# Changes to an antibody Fv against a Clostridium GNAT acetyltransferase

The binder covered a largely helical patch of a GNAT superfamily N-acetyltransferase from Clostridium, along with an acidic loop and a few residues of the neighbouring strands. This surface offered aromatic and aliphatic side chains mixed with exposed carboxylates.

Target sequence: MFSMNEIQYEDLCYLKQKYDLEIELFLYEDISNINEVLYKDTPVGVFIFNKYLNGVLIDYFEIFKKERNKQLGRKFILKLIEDVKEDLKYGEKLIIYLTPLPEKIKFWQSCGFSRRPNDNSMLIYEYVSIKR

Starting Fv sequence: VH: QVQLQQSDAELVKPGASVKISCKASGYIFPNKIMHWAKQKPEQGLEWIGYINLDDGETKYNEKFKGKATLTADKSSSTAYMQLNSLTSEDSAVYFCKRSGEPHWGQGTTLTVSS VL: DIQMTQSPASLSVSVGETVTITCRASENINLLVAWYQQKQGKSPQLLVYAANELLDGVPSRFSGSGSGTQYSLKINSLQSEDFGSYYCQHYYRNSRTFGGGTRLEIK

Structure prediction before any mutation:
């Protein structure tokens, strides 16, 4: 079972030190909505997202090195997307943008992201609810 | 490689207002925050506040509330700082600094004529 | 308001010496300290963030350390290009305060 806890920037610095995160901290010095990702109440990663255009931008996502190769990253993203979809009213949209690392493009595409029209540097996920 | 270009030096009279600009160009992800700082000659740096270039949210150092007003033009990626009721104490170099970027703007020198 | 007390205010040293500059915060700032170098007439340049993270391209003779309320910048084997002013800054809780600065001068 996945959950998220919103944390402060200083907690992110602690997590970087504890789990040897790859994040470049200075890039995120004033970012908001920093979240610790938990699986079965155990910290497994970091997830940062913020409002962007008509949706949200995934600013950063990292599964801890010791937790990799267990499909937790893909499972988390797919679970999160499905949970958000279940909460949408008729005509509401879910739109997610990101700029992937070149080596992570296939990972994001496996989560349902595709290249953004007219901007080959970004991936996008789009969904419009038809539930009444 | 974000570049920050600030407006030219200003010479103004006491009691006037001035508006200093800072235009960002280049890559600007993931941070949308622009900070401003003041440095008087042979004195240290003072943080003035920040503005979120995307939604206009601001936060000010209490010392500068009422003195400085931060605004932004999202379409041109330009931040502005207006300084009101100028006195000789406002004579300084003013810098902008984009969050998540190690480099600052080149500085704008403000001289209040006295 | 979190105050940053930086010392010394000035220091006269020779090339090759080791220098330590300190900052004390008025409350715990949880490693959220940056160190800047400023040359005469130039903008500040980031050296260290998160207390001990050296920015890429900064010489390894620079190092940051500390925790809680006490933080330091150390310069080993000082080079002629290292003279100038140095500032600590906290960035705790979306707020910023600079230390008073340290002028590093050639003896």

All structures and outcomes here were predicted by computer rather than measured, and real binding may differ. Binder residues are labelled HC (heavy chain) or LC (light chain) and numbered sequentially along each chain, not by an antibody scheme.

In the starting model, HC Lys97 and LC Arg96 formed salt bridges with target Glu29, while HC His35, HC Ser99 and LC Arg96 engaged target Asp30. CDR-H1 reached toward target Tyr52 and Leu57, and CDR-L1 lay over target Tyr9 and Glu10. Each mutant was made from, and compared with, the best design so far, called the parent.

## LC Leu55 to Met

LC Leu55, in CDR-L2, only grazed target Phe26. Changing it to Met was predicted to be beneficial for binding, and the mutant became the parent.

The methionine packed against Phe26, probably because its longer, flexible chain reached the ring more easily. LC Tyr49 also gained a hydrogen bond to target Glu29, and both it and HC Ser99 packed on that residue. HC Pro30 lost contact with target Tyr28 and Asp59.

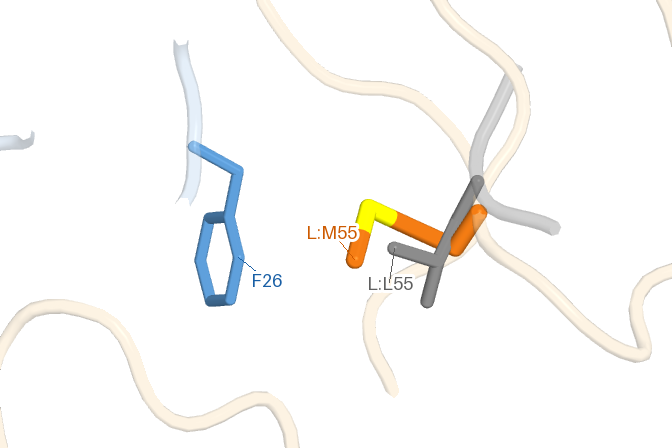
LC Leu55 to Met beside target Phe26, with the old side chain gray, the new one orange and the target's residues blue. Only one of the repeated predictions is pictured each time, with dashes for its possible hydrogen bonds; only those that persist from model to model count as bonds in the text.

## HC Ser99 to Ala

HC Ser99, in CDR-H3, lay against target Glu29 and Asp30 and hydrogen-bonded to the latter. The computed effect of Ala on binding was strongly detrimental, and the parent was kept.

The mutant could not be placed reliably on the target. Alanine lacks the hydroxyl, so this particular parent may have depended on the bond to Asp30.

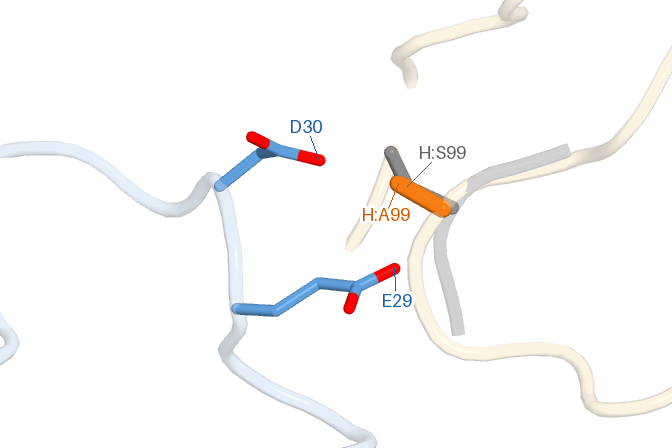
HC Ser99 to Ala, with target Glu29 and Asp30.

## HC Gly100 to Ile

HC Gly100, in CDR-H3, hydrogen-bonded to target Glu29 through its backbone. Ile rendered the binder far less potent in the prediction and was dropped.

No dependable binding geometry emerged. A branched side chain probably crowded the target or distorted the backbone that made this bond.

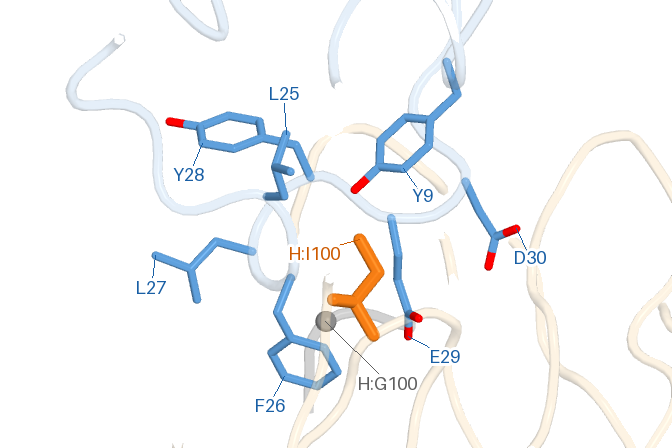
HC Gly100 to Ile, laid onto the parent's pose, with target Tyr9 and Leu25 through Asp30.

## HC Pro102 to Ser and LC Leu32 to Phe

HC Pro102, in CDR-H3, rested on target Phe26, and LC Leu32, in CDR-L1, on target Tyr9 and Glu10. Together, Ser and Phe amounted to a large predicted downgrade to binding, and neither was kept.

The modelled complex was too uncertain to show contacts. Serine may have loosened the loop, or phenylalanine may have been too bulky, but their effects were not separated.

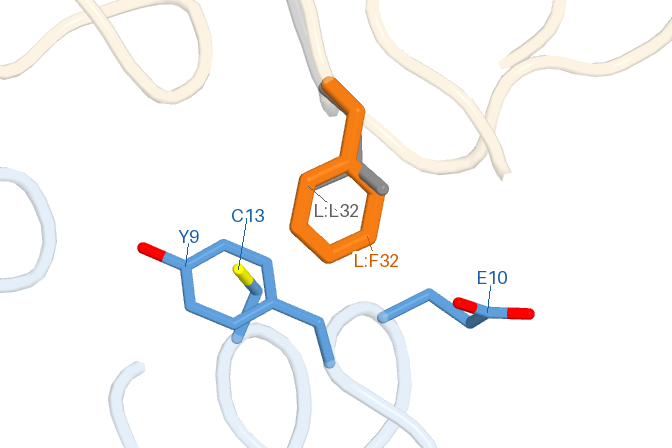
LC Leu32 to Phe, laid onto the parent's pose, with target Tyr9, Glu10 and Cys13.

## HC Gly100 to Asp

This mutant put Asp in place of HC Gly100, the backbone partner of target Glu29. The predicted verdict was a severely impaired binder, so glycine stayed.

The Fv found no convincing position. Repulsion from Glu29 may have contributed, but the similar result with uncharged Ile suggested little tolerance for a side chain here.

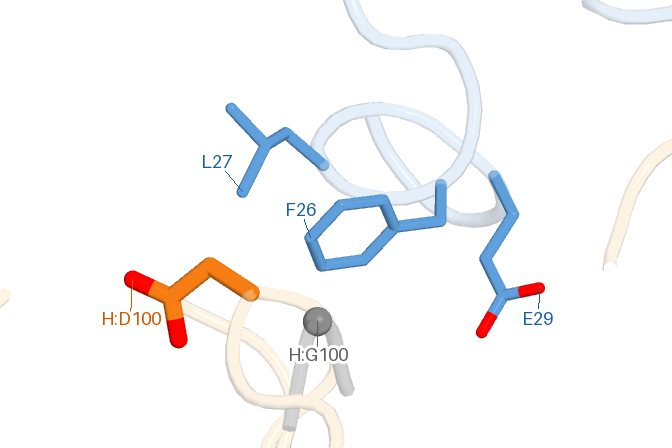
HC Gly100 to Asp, with target Phe26, Leu27 and Glu29.

## HC Glu101 to Tyr

HC Glu101, in CDR-H3, made only glancing contact with target Phe26. With Tyr there, the interface was expected to become weaker, and the change was dropped.

The tyrosine made no consistent target contact, although HC Pro30 regained target Asp59. These contacts did not explain the decline.

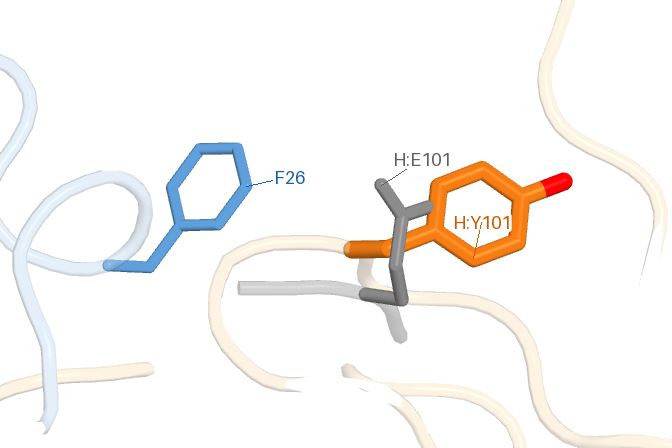
HC Glu101 to Tyr, with target Phe26.

## HC Ser99 to Ile

Ile replaced HC Ser99, which touched target Glu29 and hydrogen-bonded to target Asp30. The change was predicted to be highly detrimental to binding, and the parent stood.

No trustworthy complex was obtained. Besides removing the hydroxyl, isoleucine probably forced too much nonpolar bulk against the carboxylates.

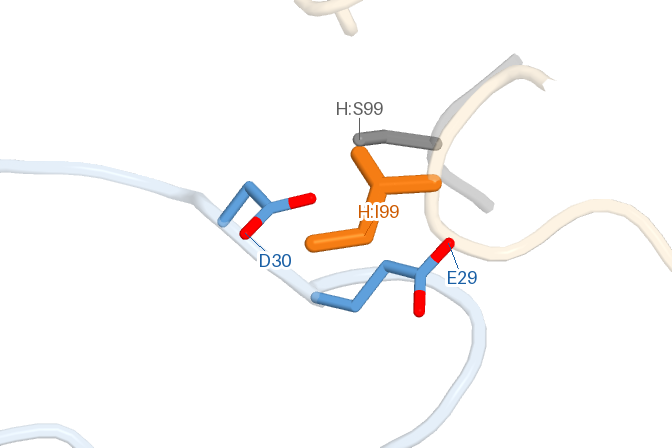
HC Ser99 to Ile, laid onto the parent's pose, with target Glu29 and Asp30.

## HC Phe29 to Asp with LC Leu31 to Phe, Tyr49 to Pro and Tyr92 to Leu

HC Phe29, in CDR-H1, packed on target Tyr52 and Leu57. LC Leu31 brushed target Gln17, and LC Tyr92 lay on target Glu10. Framework residue LC Tyr49 covered target Leu25, Phe26 and Glu29, with a hydrogen bond to the last. The combined effect of the four changes on modelled binding was strongly detrimental, and the set was rejected.

The binder's placement became uncertain. Loss of aromatic packing and a proline in the framework were plausible causes, but no single change could be blamed.

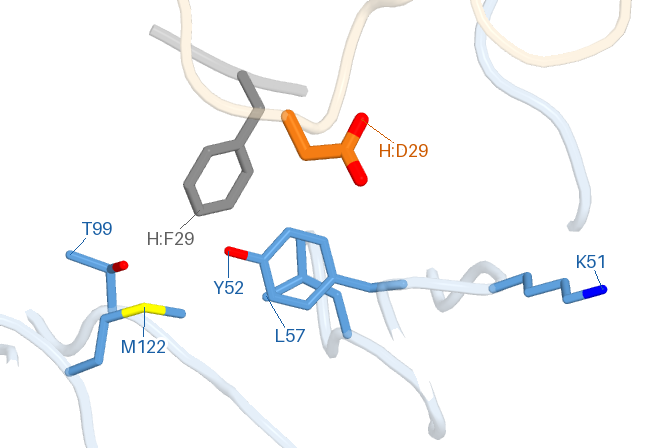
HC Phe29 to Asp, with target Lys51, Tyr52, Leu57, Thr99 and Met122.

## LC Asn30 to Tyr

LC Asn30, in CDR-L1, sat against target Glu10. Tyr was predicted to render the binder more potent and was carried forward.

The tyrosine packed on the same glutamate, perhaps offering it a broader surface. Elsewhere, HC Pro30 regained target Asp59 and LC Tyr49 lost its hydrogen bond to target Glu29, so the contacts gave no clear explanation.

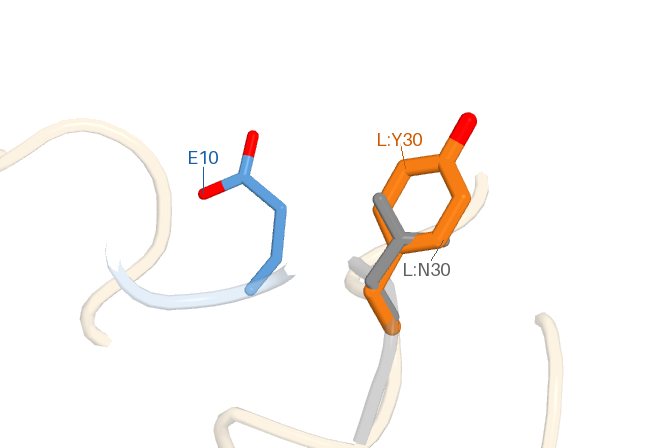
LC Asn30 to Tyr, with target Glu10.

## HC Lys97 to Gly and Gly100 to Asn

Both CDR-H3 residues held target Glu29, HC Lys97 by a salt bridge and HC Gly100 through its backbone. The pair of changes was a major downgrade to computed binding and was discarded.

The new contacts could not be read with confidence. The mutant removed a complementary charge and again added a side chain at HC position 100, either of which might have sufficed.

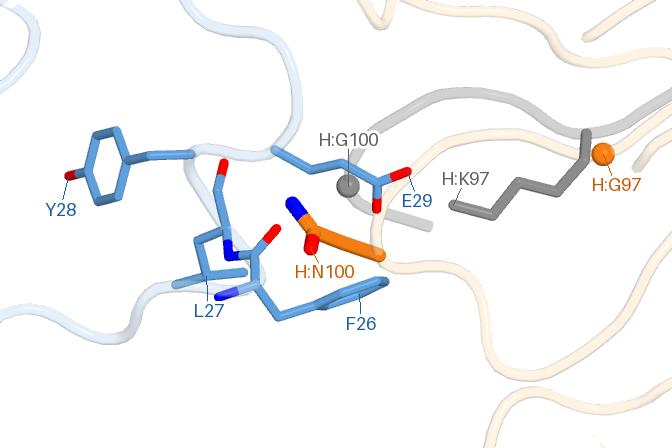
HC Lys97 to Gly and Gly100 to Asn, laid onto the parent's pose, with target Phe26 through Glu29.

## HC Phe29 to Tyr, Pro30 to Thr and Ser99 to Ala with LC Tyr91 to Phe

HC Phe29 touched target Tyr52 and Leu57, and HC Pro30 touched target Ile31 and Asp59. HC Ser99 hydrogen-bonded to target Asp30, while LC Tyr91, in CDR-L3, leaned on target Tyr9. The predicted verdict on these four changes was an improved binder, which became the parent.

HC Tyr29 retained Tyr52, and HC Thr30 only skimmed Ile31, Leu57 and Asp59. HC Ala99 packed on target Glu29 and Asp30 without the hydrogen bond, and LC Phe91 stayed on Tyr9. The contacts did not explain the gain, and no one change could be credited. Since HC Ser99 to Ala alone had been very damaging in an earlier parent, its effect appeared to depend on the rest of the sequence.

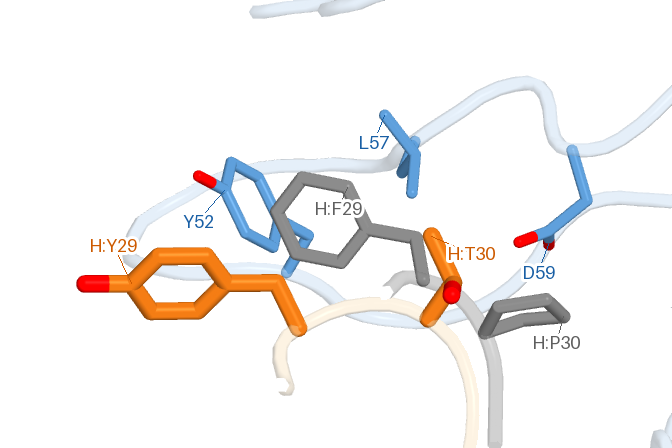
HC Phe29 to Tyr and Pro30 to Thr, with the old binder laid onto the new pose, beside target Tyr52, Leu57 and Asp59.

## LC Tyr92 to Leu

LC Tyr92, in CDR-L3, packed against target Glu10. Under the change to Leu, the modelled interface became neither appreciably stronger nor weaker, and the parent was retained.

Leucine hardly reached Glu10, while HC Thr30 gained packing on target Leu57 and a hydrogen bond to target Asp59. Either the ring had contributed little, or these gains may have offset its loss.

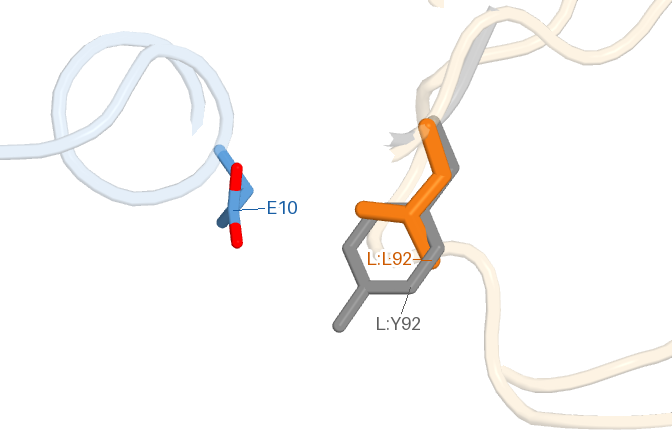
LC Tyr92 to Leu, with target Glu10.

## HC Ala99 to Val

HC Ala99 fitted against target Glu29 and Asp30. Val was predicted to be detrimental to binding and was not kept.

Valine touched only Glu29. HC Lys97 lost its salt bridge to that residue, HC Ile33 left Asp30, and HC Tyr29 left target Tyr52. New contacts from LC Tyr49 and Phe91 apparently did not compensate. As with Ile, branching probably disturbed the fit around the acidic loop.

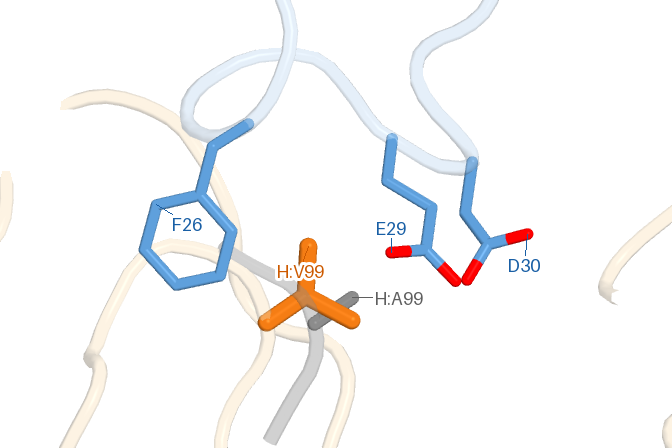
HC Ala99 to Val, with target Phe26, Glu29 and Asp30.

## LC Arg96 to Lys

LC Arg96, in CDR-L3, formed salt bridges with target Glu29 and Asp30. The predicted effect of Lys on binding was detrimental, so arginine stayed.

Lysine preserved both bridges, although HC Tyr29 lost target Tyr52. Arginine's broad guanidinium group may have spanned the carboxylates better, but the contacts did not establish this.

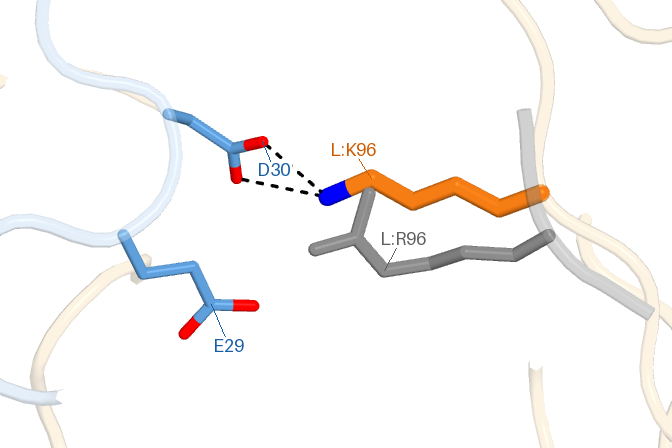
LC Arg96 to Lys, with target Glu29 and Asp30.

## LC Leu31 to Trp

In this parent, LC Leu31 of CDR-L1 rested on target Gln17. Trp left the binder's predicted potency about the same and was not adopted.

The indole spread across target Cys13, Tyr14 and Gln17, but LC Arg96 lost its salt bridge to target Glu29. Extra packing at the edge may have been cancelled by that central loss.

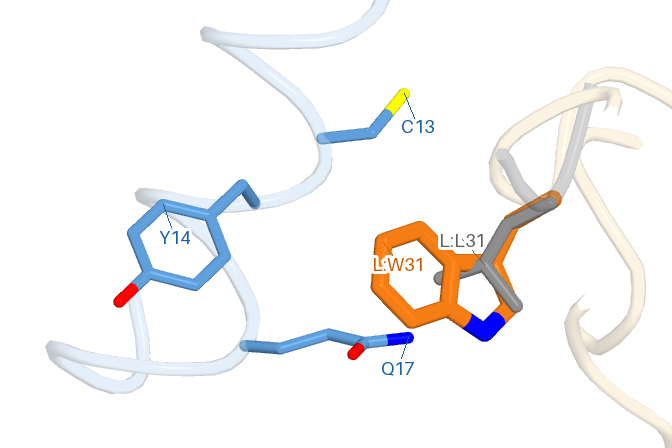
LC Leu31 to Trp, with target Cys13, Tyr14 and Gln17.

## LC Tyr92 to Leu and Asn94 to Lys

In CDR-L3, LC Tyr92 lay on target Glu10 and LC Asn94 scarcely met target Asp30. Leu and Lys together were a predicted upgrade to binding, and both were carried forward.

Leucine only brushed Glu10, whereas lysine packed on Asp30 and hydrogen-bonded to target Ser32. Because Leu alone had been neutral in the same parent, lysine probably supplied the gain, bringing greater reach and positive charge to the acidic loop.

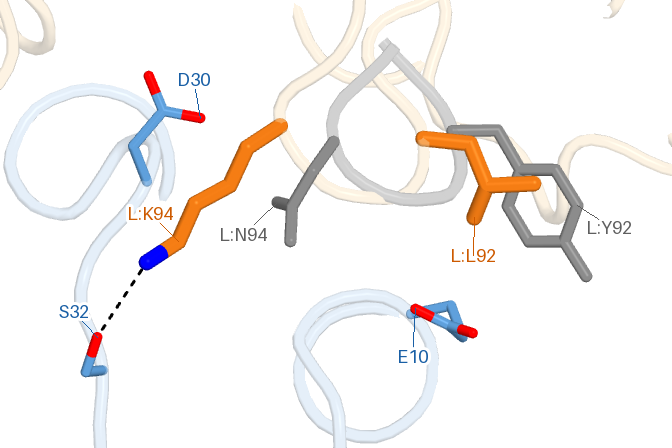
LC Tyr92 to Leu and Asn94 to Lys, with target Glu10, Asp30 and Ser32.

## LC Leu32 to Pro and Ala50 to Arg

LC Leu32 nestled against target Tyr9, Glu10 and Cys13, while LC Ala50, in CDR-L2, just reached target Leu25. With Pro and Arg, the computed verdict was a greatly impaired binder, and the parent stood.

Proline made no steady target contact, and arginine packed on Cys13 and Leu25. LC Tyr30 lost Glu10, and LC Glu53 lost its salt bridge to target Lys16, despite new contacts from LC Tyr49, Leu92 and Arg93. Proline may have reshaped CDR-L1, or arginine may have crowded its neighbours; neither was tested alone.

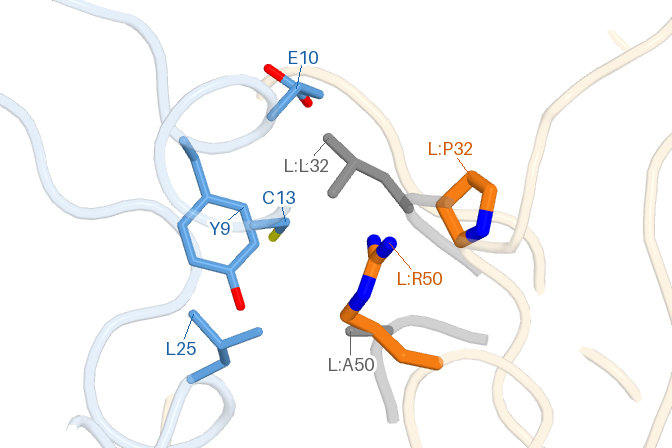
LC Leu32 to Pro and Ala50 to Arg, with target Tyr9, Glu10, Cys13 and Leu25.

## The changes carried forward

The best design was the mutant that added LC Tyr92 to Leu and Asn94 to Lys. It also carried HC Tyr29, Thr30 and Ala99 and LC Tyr30, Met55 and Phe91. It was predicted to bind far better than the start, with a confidently modelled interface.

Final sequence: VH: QVQLQQSDAELVKPGASVKISCKASGYIYTNKIMHWAKQKPEQGLEWIGYINLDDGETKYNEKFKGKATLTADKSSSTAYMQLNSLTSEDSAVYFCKRAGEPHWGQGTTLTVSS VL: DIQMTQSPASLSVSVGETVTITCRASENIYLLVAWYQQKQGKSPQLLVYAANELMDGVPSRFSGSGSGTQYSLKINSLQSEDFGSYYCQHFLRKSRTFGGGTRLEIK

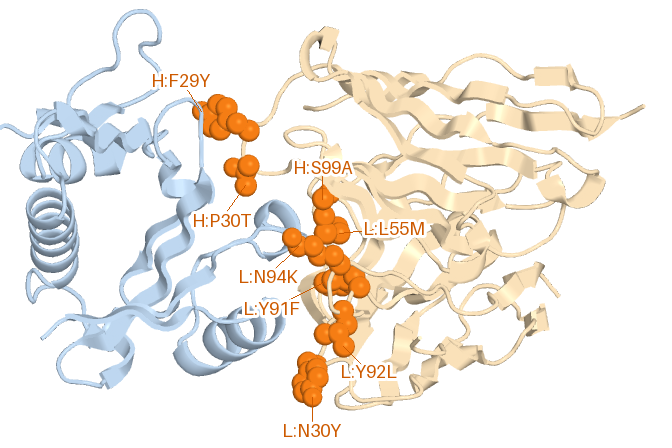
The whole final complex, with the target pale blue, the binder pale orange and side chains that differ from the start as orange spheres.

## What the predictions favored

The models favored positive charges and hydrogen-bond donors around target Glu29 and Asp30: HC His35, HC Lys97, LC Lys94 and LC Arg96, where arginine outperformed lysine. CDR-H3 fitted this loop best with glycine at HC position 100 and a small residue at HC position 99, Ser or Ala depending on the surrounding sequence.

Around that centre, they favored hydrophobic and aromatic packing. LC Met55, LC Tyr49 and HC Pro102 covered target Phe26, while LC Tyr30, Leu32 and Phe91 covered target Tyr9 and Glu10. HC Tyr29 lay on target Tyr52, Leu57 and Met122. LC positions 31 and 92 each tolerated a different hydrophobic side chain.

The predictions argued against a side chain at HC position 100, branching at HC position 99 and tyrosine at HC position 101. Mutants that replaced HC Lys97, HC Pro102, LC Leu32 or LC Tyr49 also fared badly, although those changes were only tested in combinations.